Researcher: Which surface does this antibody Fv cover? The target is an immunity protein 63 domain-containing protein from Streptomyces.

Target: MTDAPEEFLYAVVRLLLGDEDTRAELEGEPQVYRWFFHRDGSVVDARLVLADDAQAPDSAGVVLWSGRHTVTALARSAVRAFDRIDHEQGEEDYESQWGRPFPRTELEALRTAMRSHQRATAANDTAFEAGR

Starting design: VH: EVQLQQSGPELVQPGASVKISCKTSGYDFTYDYMHWVKQSHGKSLEWIGGIYPRYGDPSYKQSFKDKATLTVDKSSSTAYMELNSLTSEDSAVYYCATFAGDYWGQGTLVTVSA VL: DILLTQSPAILSVSPGERVSFSCRASQSVVIGLHWFQQRINGSPRLLIEYAKALHSGIPSRFSGSGSGTDFTLTINSVESEDIADYYCQQSKTLPITFGSGTKLEIK

Predicted complex (target, then binder):
Amino acid sequence: MTDAPEEFLYAVVRLLLGDEDTRAELEGEPQVYRWFFHRDGSVVDARLVLADDAQAPDSAGVVLWSGRHTVTALARSAVRAFDRIDHEQGEEDYESQWGRPFPRTELEALRTAMRSHQRATAANDTAFEAGR
Amino acid sequence: EVQLQQSGPELVQPGASVKISCKTSGYDFTYDYMHWVKQSHGKSLEWIGGIYPRYGDPSYKQSFKDKATLTVDKSSSTAYMELNSLTSEDSAVYYCATFAGDYWGQGTLVTVSA
Amino acid sequence: DILLTQSPAILSVSPGERVSFSCRASQSVVIGLHWFQQRINGSPRLLIEYAKALHSGIPSRFSGSGSGTDFTLTINSVESEDIADYYCQQSKTLPITFGSGTKLEIK
């Protein structure tokens, strides 16, 4: 059984921290869903792909959805989604329903990475203002 | 600027309780998981537990579940840890910190002696 | 609980030397491994987050590498102010755990 929500959240964490390409895989039995993220500057290309099984190469499958977002918008959306789940269900009910613990550490990693990203962006803005 | 300001040192007798405060400023207290960490003299750091202030639901390392109680006061942006039934083994410096440890309190020394 | 094994326990080097600290996890923490400095009587100070990301305000002589179970902190040219204990910490799996530390001494 995969750690699908955990992988998704960590894929976004890695994007915020500077990785250009990340992925996450979710089992859909017998098929698998794969997220592919490519970061170019502040923008991320996201693709959701349905593959026949976990052994299919990453080049295979049908693109179900694709979109282009800022890395910040993607991260905020992920935080809001899991905050909502946390609020509406709580960790115990989540674990009962999913059979796995709520991804607390990954959600908090995402908040932390957003702070680190904001600090880097603020430093660049200050340097730009000073250079005027 | 983010600051985590802890309450001052405590000298207490065995069997007593102490409540350590961690007052925060410079960030949104309700959206950042707060951790508490113990450091005994000459030893490594040990995680006690954490609390998500928005919902007030704590989690604990199993060995601290009956020793520590974590709470928050959202109106004052302050986290608290109460340690009960103190023994000499509880003598340590206690820290509050943000999840990844990018910000730490200055530490609160607790000394338990007769 | 994920055990973090740091080696060596003590590093003794001369100013300007390159030094590396090792941290090995008992099971994969992916990139959820962080490095801290603690000077005498000080609070821990974050150096590297998520294996390799240099924390804001930390000198560029510090760097981190690794993923999964094997991680390294490197100071490429040690300075006298680097006298401290160095800890690794994982945040991938609760409970949060720390290594036992490596003491850096300057000869």
């Amino acid at each position: 059984m995969t750690d699908a929500p955990e992988e998704f959240l960590y894929a976004v964490v890695r994007l915020l921290l500077g990785d250009e390409d990340t992925r996450a895989e979710l089992e859909g039995e017998p098929q698998v869903y794969r997220w592919f993220f490519h970061r170019d500057g502040s923008v991320v290309d996201a693709r959701l792909v349905l593959a026949d099984d976990a052994q299919a190469p990453d080049s295979a499958g049908v693109v179900l959805w694709s979109g282009r977002h800022t890395v910040t918008a993607l991260a905020r959306s992920a935080v809001r989604a899991f905050d909502r789940i946390d609020h509406e269900q709580g960790e115990e009910d989540y674990e009962s329903q999913w059979g796995r613990p709520f991804p607390r550490t990954e959600l908090e990693a995402l908040r932390t990475a957003m702070r680190s990203h904001q600090r880097a962006t603020a430093a660049n803005d200050t340097a730009f203002e000073a250079g005027r | 600027e983010v600051q985590l300001q802890q309450s001052g040192p405590e000298l207490v007798q065995p069997g007593a309780s102490v409540k350590i405060s961690c007052k925060t400023s410079g960030y949104d207290f309700t959206y950042d998981y707060m951790h508490w960490v113990k450091q005994s003299h000459g030893k490594s750091l040990e995680w006690i537990g954490g609390i998500y202030p928005r919902y007030g639901d704590p989690s604990y390392k199993q060995s601290f579940k009956d020793k520590a109680t974590l709470t928050v006061d959202k109106s004052s942006s302050t986290a608290y840890m109460e340690l009960n039934s103190l023994t000499s083994e509880d003598s340590a410096v206690y820290y509050c910190a943000t999840f990844a440890g990018d910000y730490w309190g200055q530490g609160t020394l607790v000394t338990v002696s007769a | 609980d994920i055990l973090l094994t740091q080696s060596p326990a003590i590093l003794s080097v001369s100013p300007g030397e390159r030094v590396s600290f090792s941290c090995r996890a008992s099971q994969s923490v992916v990139i959820g491994l962080h490095w801290f400095q603690q000077r005498i009587n000080g609070s821990p100070r974050l150096l590297i987050e998520y294996a390799k990301a240099l924390h804001s305000g930390i000198p560029s002589r510090f760097s981190g590498s690794g993923s999964g179970t094997d991680f390294t902190l490197t100071i490429n040219s040690v300075e006298s102010e680097d006298i401290a204990d160095y800890y690794c910490q994982q945040s991938k799996t609760l409970p949060i755990t720390f290594g036992s530390g490596t003491k850096l001494e300057i000869k």

Modeller: A mostly helical face, rich in charged side chains. All structures and outcomes here are computed predictions, plausible but never checked by measurement. Numbering is sequential along each chain. Binder residues are marked VH or VL, and unmarked residues belong to the target.

Researcher: What happens with VH aspartate 102 to glycine, in CDR-H3?

Modeller: Predicted binding is far weaker. The aspartate forms salt bridges with Arg115 and Arg119, and with glycine the complex has no reliable arrangement. Losing the charge may matter, as may a more flexible loop.

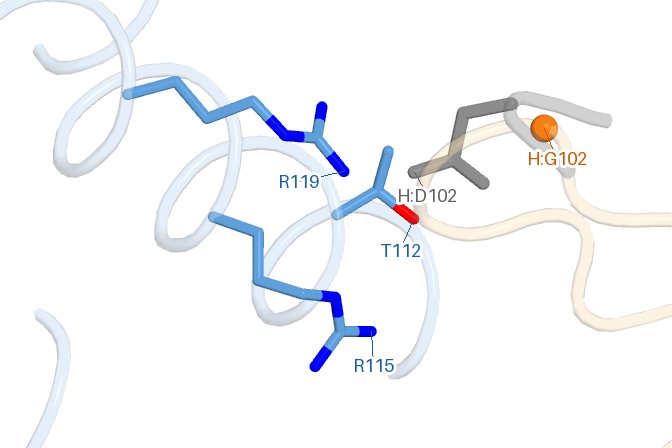
VH aspartate 102 to glycine near Thr112, Arg115 and Arg119, with the old side chain gray, the new one orange and target residues blue. Each close-up shows one of several predicted models, with close polar atoms joined by dashes; the description keeps to bonds found in a majority of the models.

Researcher: And VH aspartate 102 to glutamate?

Modeller: It ranks about the same, so the start remains the running best. Glutamate only grazes Arg119, and both salt bridges go, while hydrogen bonds elsewhere are traded. Keeping an acid near these arginines may matter more than exact pairing.

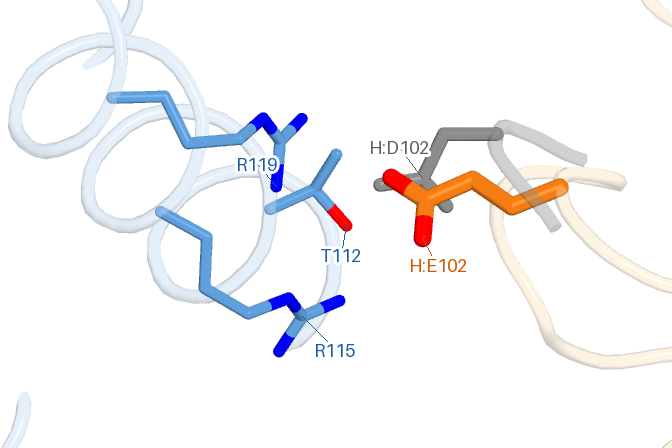
VH aspartate 102 to glutamate, with Thr112, Arg115 and Arg119.

Researcher: What about VL glycine 32 to proline, in CDR-L1?

Modeller: Computed binding goes down. Proline rests against Tyr10, which glycine hardly reaches, but VH loses its links to Asp83 through VH Arg54, Arg111 through VH Tyr31, and Arg119 through VH Tyr103. The rigid ring may shift how the Fv sits.

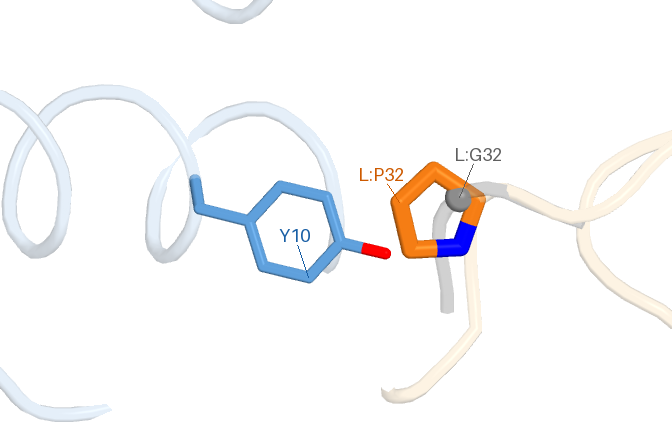
VL glycine 32 to proline, beside Tyr10.

Researcher: How does VL glutamate 49 to alanine fare, in the framework?

Modeller: It is predicted to be very damaging. Glutamate hydrogen-bonds to Ser116, which alanine's methyl cannot do, and no dependable binding mode emerges. The acid may also suit the nearby Arg119.

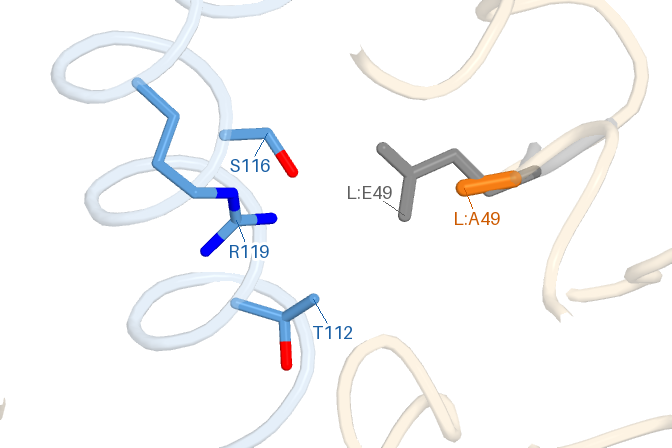
VL glutamate 49 to alanine, with Thr112, Ser116 and Arg119.

Researcher: And VL isoleucine 31 to leucine, in CDR-L1?

Modeller: That ranks far worse. Isoleucine lies against Tyr10 and Arg14, whereas with leucine the Fv's placement is uncertain. The two are equal in size and similarly hydrophobic, so the position of the branch probably matters.

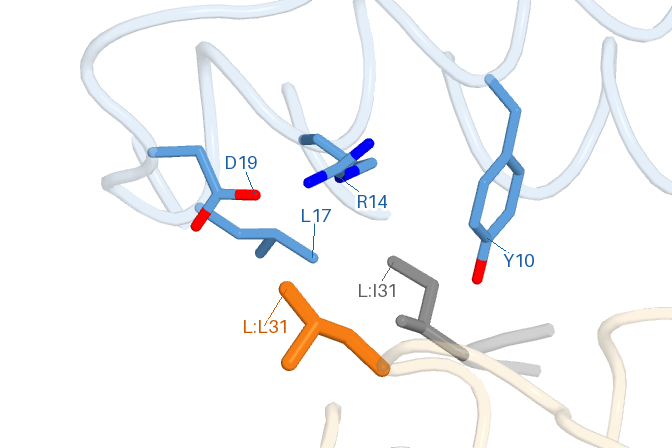
VL isoleucine 31 to leucine, with Tyr10, Arg14, Leu17 and Asp19.

Researcher: What does VL isoleucine 31 to methionine do?

Modeller: Predicted binding is weaker. Methionine leaves Arg14 and just brushes Tyr10, and VH loses salt bridges to Asp83 and Arg115. A flexible, unbranched chain seems a poor substitute for isoleucine's compact shape.

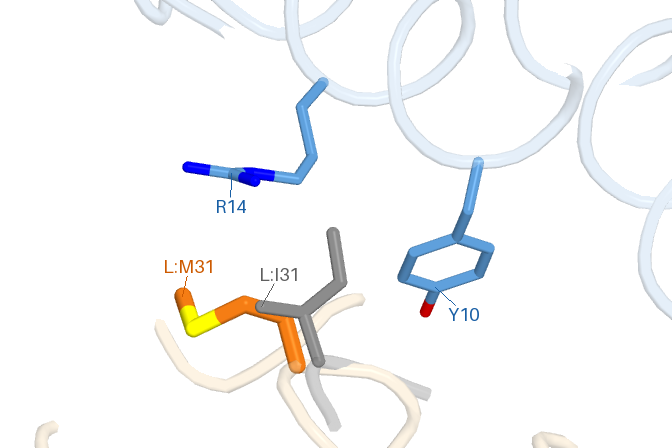
VL isoleucine 31 to methionine, with Tyr10 and Arg14.

Researcher: What comes of VH tyrosine 31 to glutamate, in CDR-H1?

Modeller: The swap is predicted to be tolerated, but is not kept. A backbone hydrogen bond to Arg111 gives way to a salt bridge with it, while VH Arg54 loses its bridge to Asp83. These changes may cancel.

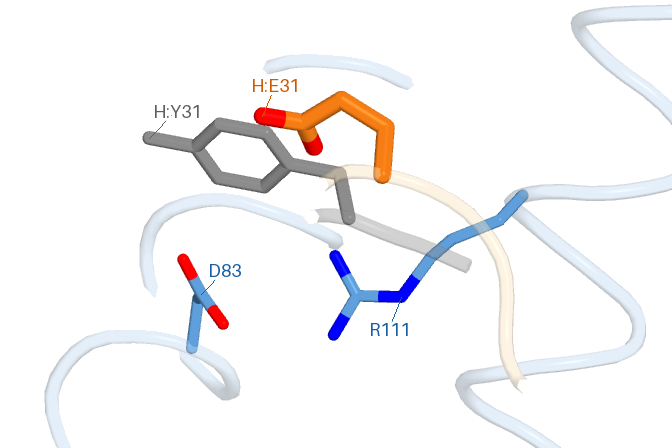
VH tyrosine 31 to glutamate, with Asp83 and Arg111.

Researcher: And VH phenylalanine 99 to methionine, in CDR-H3?

Modeller: Computed binding drops sharply. The ring sits against Thr105 and Glu108, and with methionine there is no convincing fit. This stretch of helix probably needs a flat, rigid partner.

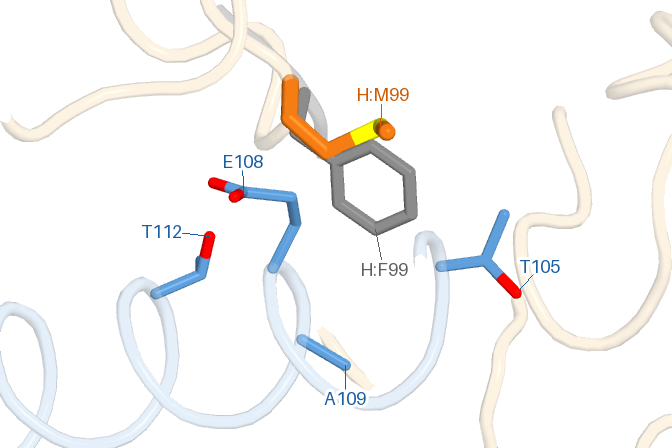
VH phenylalanine 99 to methionine, with Thr105, Glu108, Ala109 and Thr112.

Researcher: How about VH tyrosine 33 to arginine, in CDR-H1?

Modeller: It ranks much worse. Tyrosine lies along Arg104 and Glu108, and with arginine the docking becomes unreliable. Although arginine could pair with Glu108, it gives up the aromatic ring and may be repelled by Arg104.

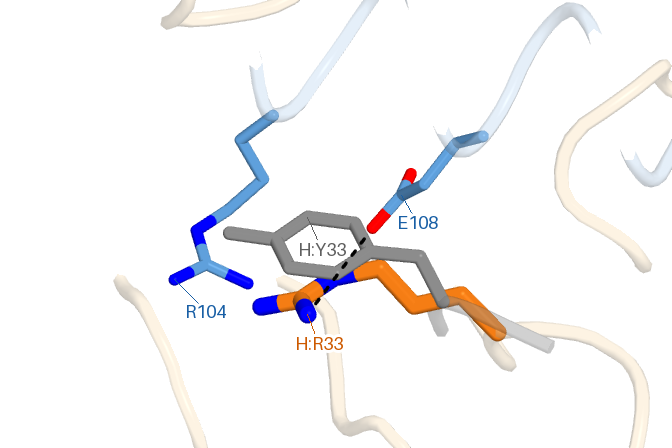
VH tyrosine 33 to arginine, with Arg104 and Glu108.

Researcher: What does the step with VL lysine 92 to tyrosine, in CDR-L3, give?

Modeller: Weaker predicted binding. Tyrosine keeps the contact with Tyr10 and the backbone hydrogen bond to Thr105, but cannot replace lysine's salt bridge with Glu106. That charge is probably useful, though other links also go, including VL Lys52's bridge to Asp19.

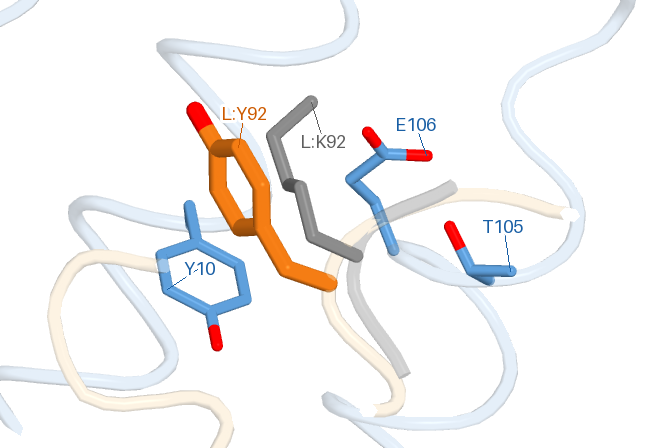
VL lysine 92 to tyrosine, with Tyr10, Thr105 and Glu106.

Researcher: And VH phenylalanine 99 to tyrosine?

Modeller: Computed binding goes down steeply. The ring still meets Glu108, and the added hydroxyl hydrogen-bonds to the backbone of Thr105. Yet links from other VH residues to Arg111, Arg115 and Arg119 disappear. The site may be so closely fitted that one extra oxygen displaces the neighbouring loops.

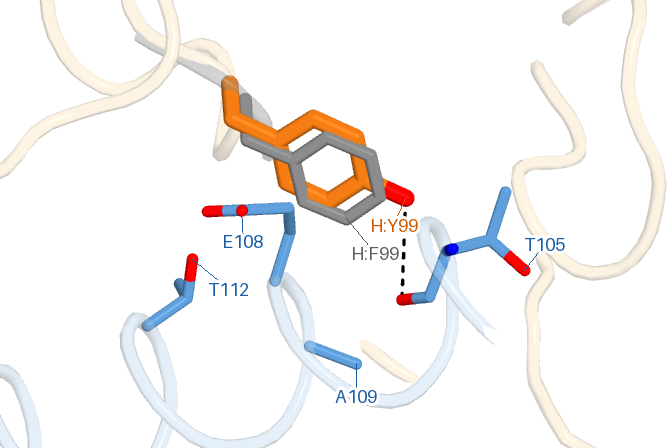
VH phenylalanine 99 to tyrosine, with Thr105, Glu108, Ala109 and Thr112.

Researcher: What about VH tyrosine 55 to threonine, in CDR-H2?

Modeller: It ranks better and becomes the running best. Tyrosine hydrogen-bonds to the backbone of Asp83 and leans on Asp86 and His87, while threonine makes no lasting contact. VH Arg54 also ends up near the like-charged Arg111. These contacts do not explain the gain, though a smaller side chain might let the loop settle more easily.

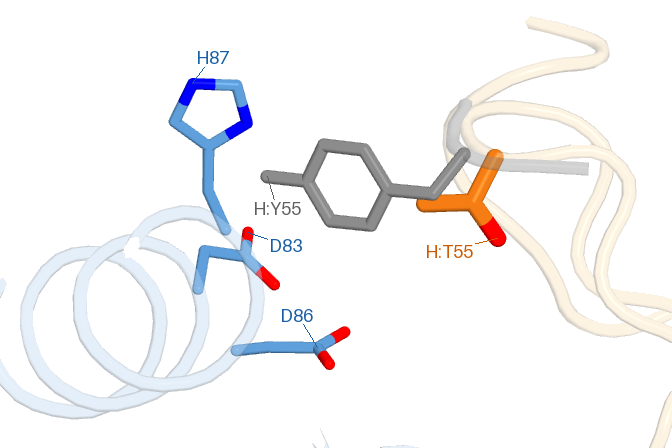
VH tyrosine 55 to threonine, with Asp83, Asp86 and His87.

Researcher: With VH Thr55 in place, what does VH tyrosine 31 to aspartate do?

Modeller: Predicted binding is essentially unchanged, and tyrosine stays. Aspartate keeps the backbone hydrogen bond to Arg111 but gives up tyrosine's other contacts with it, and VH Arg54 loses its bridge to Asp83. As with glutamate, the ring seems dispensable.

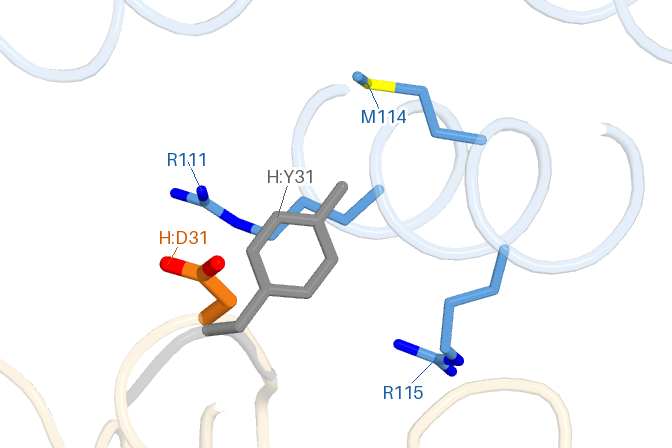
VH tyrosine 31 to aspartate, with Arg111, Met114 and Arg115.

Researcher: And VL alanine 53 to tyrosine, in CDR-L2?

Modeller: It ranks level with the running best and is not carried forward. Tyrosine keeps alanine's contact with Leu17 and reaches Asp19, adding a hydrogen bond, while VL Glu49 loses its bond to Ser116. That may be an even trade, and it suggests this one bond is not all that VL Glu49 provides.

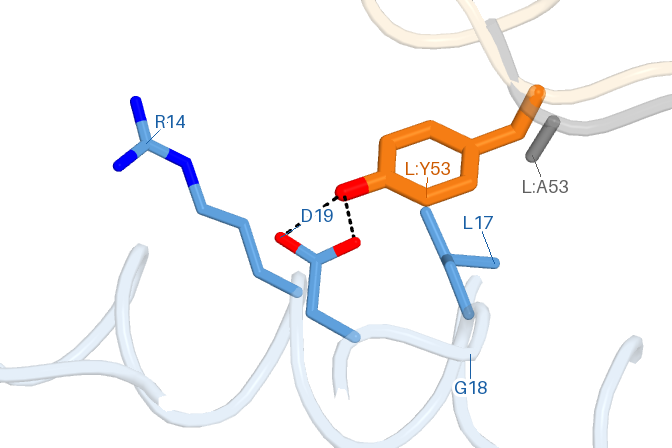
VL alanine 53 to tyrosine, with Arg14, Leu17, Gly18 and Asp19.

Researcher: What happens with VL leucine 94 to phenylalanine, in CDR-L3?

Modeller: Computed binding goes up, and the swap joins VH Thr55 in the running best. Leucine touches Thr105, whereas phenylalanine covers both Thr105 and Arg104. An aromatic face suits arginine's long, flat-ended side chain, which plausibly explains the gain.

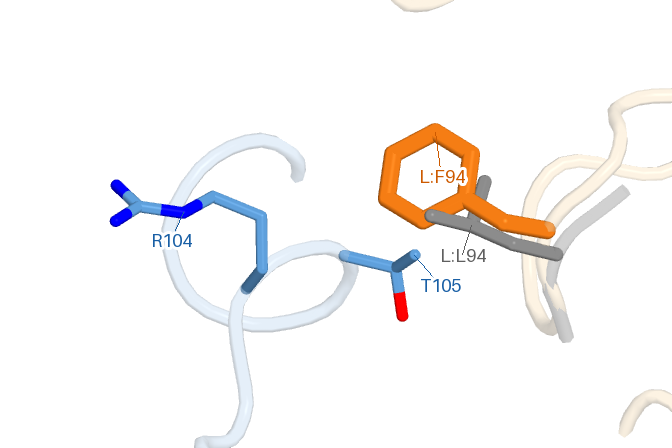
VL leucine 94 to phenylalanine, with Arg104 and Thr105.

Researcher: And VL isoleucine 31 to phenylalanine?

Modeller: This is predicted to be damaging, so isoleucine stays. The ring meets Tyr10 and Arg14 just as isoleucine does, so the contacts offer no explanation. Leucine, methionine and phenylalanine all lack isoleucine's branch next to the backbone, which may be what the site favors.

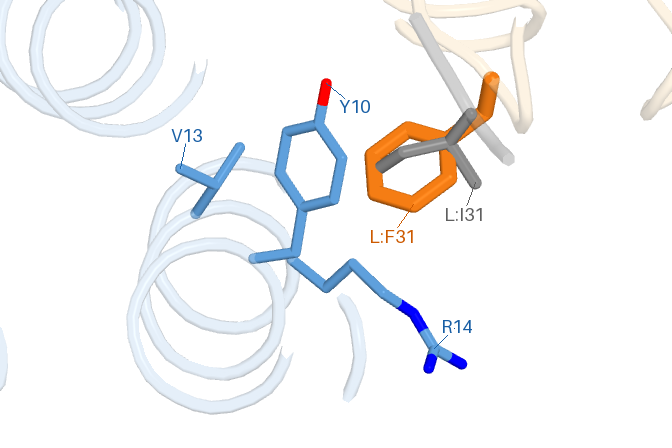
VL isoleucine 31 to phenylalanine, with Tyr10, Val13 and Arg14.

Researcher: Which design is best overall?

Modeller: The one carrying VH tyrosine 55 to threonine and VL leucine 94 to phenylalanine. It ranks better than the start, and its predicted interface is moderately confident.

Final design: VH: EVQLQQSGPELVQPGASVKISCKTSGYDFTYDYMHWVKQSHGKSLEWIGGIYPRTGDPSYKQSFKDKATLTVDKSSSTAYMELNSLTSEDSAVYYCATFAGDYWGQGTLVTVSA VL: DILLTQSPAILSVSPGERVSFSCRASQSVVIGLHWFQQRINGSPRLLIEYAKALHSGIPSRFSGSGSGTDFTLTINSVESEDIADYYCQQSKTFPITFGSGTKLEIK

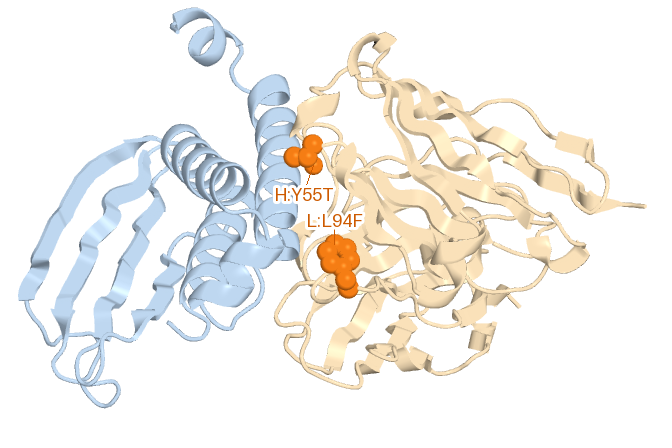
The whole final complex, with the target pale blue, the binder pale orange and side chains that differ from the start as orange spheres.

Researcher: So what does this target want from a binder?

Modeller: The predictions favor aromatic rings along the helix from Arg104 to Glu108: VH Tyr33, VH Phe99 and VL Phe94. They favor VL Ile31 against Tyr10 and Arg14, with VL Gly32 beside it. Around these, they favor an acid at VH 102 facing Arg115 and Arg119, VL Glu49 by Ser116, and VL Lys92 opposite Glu106. At VH 55, small threonine is preferred to tyrosine, while VH 31 accepts acids and VL 53 accepts tyrosine without predicted gain.

They argue against removing those three charges, putting arginine at VH 33 or proline at VL 32, and replacing VL Ile31 or VH Phe99, where even close chemical relatives weaken predicted binding.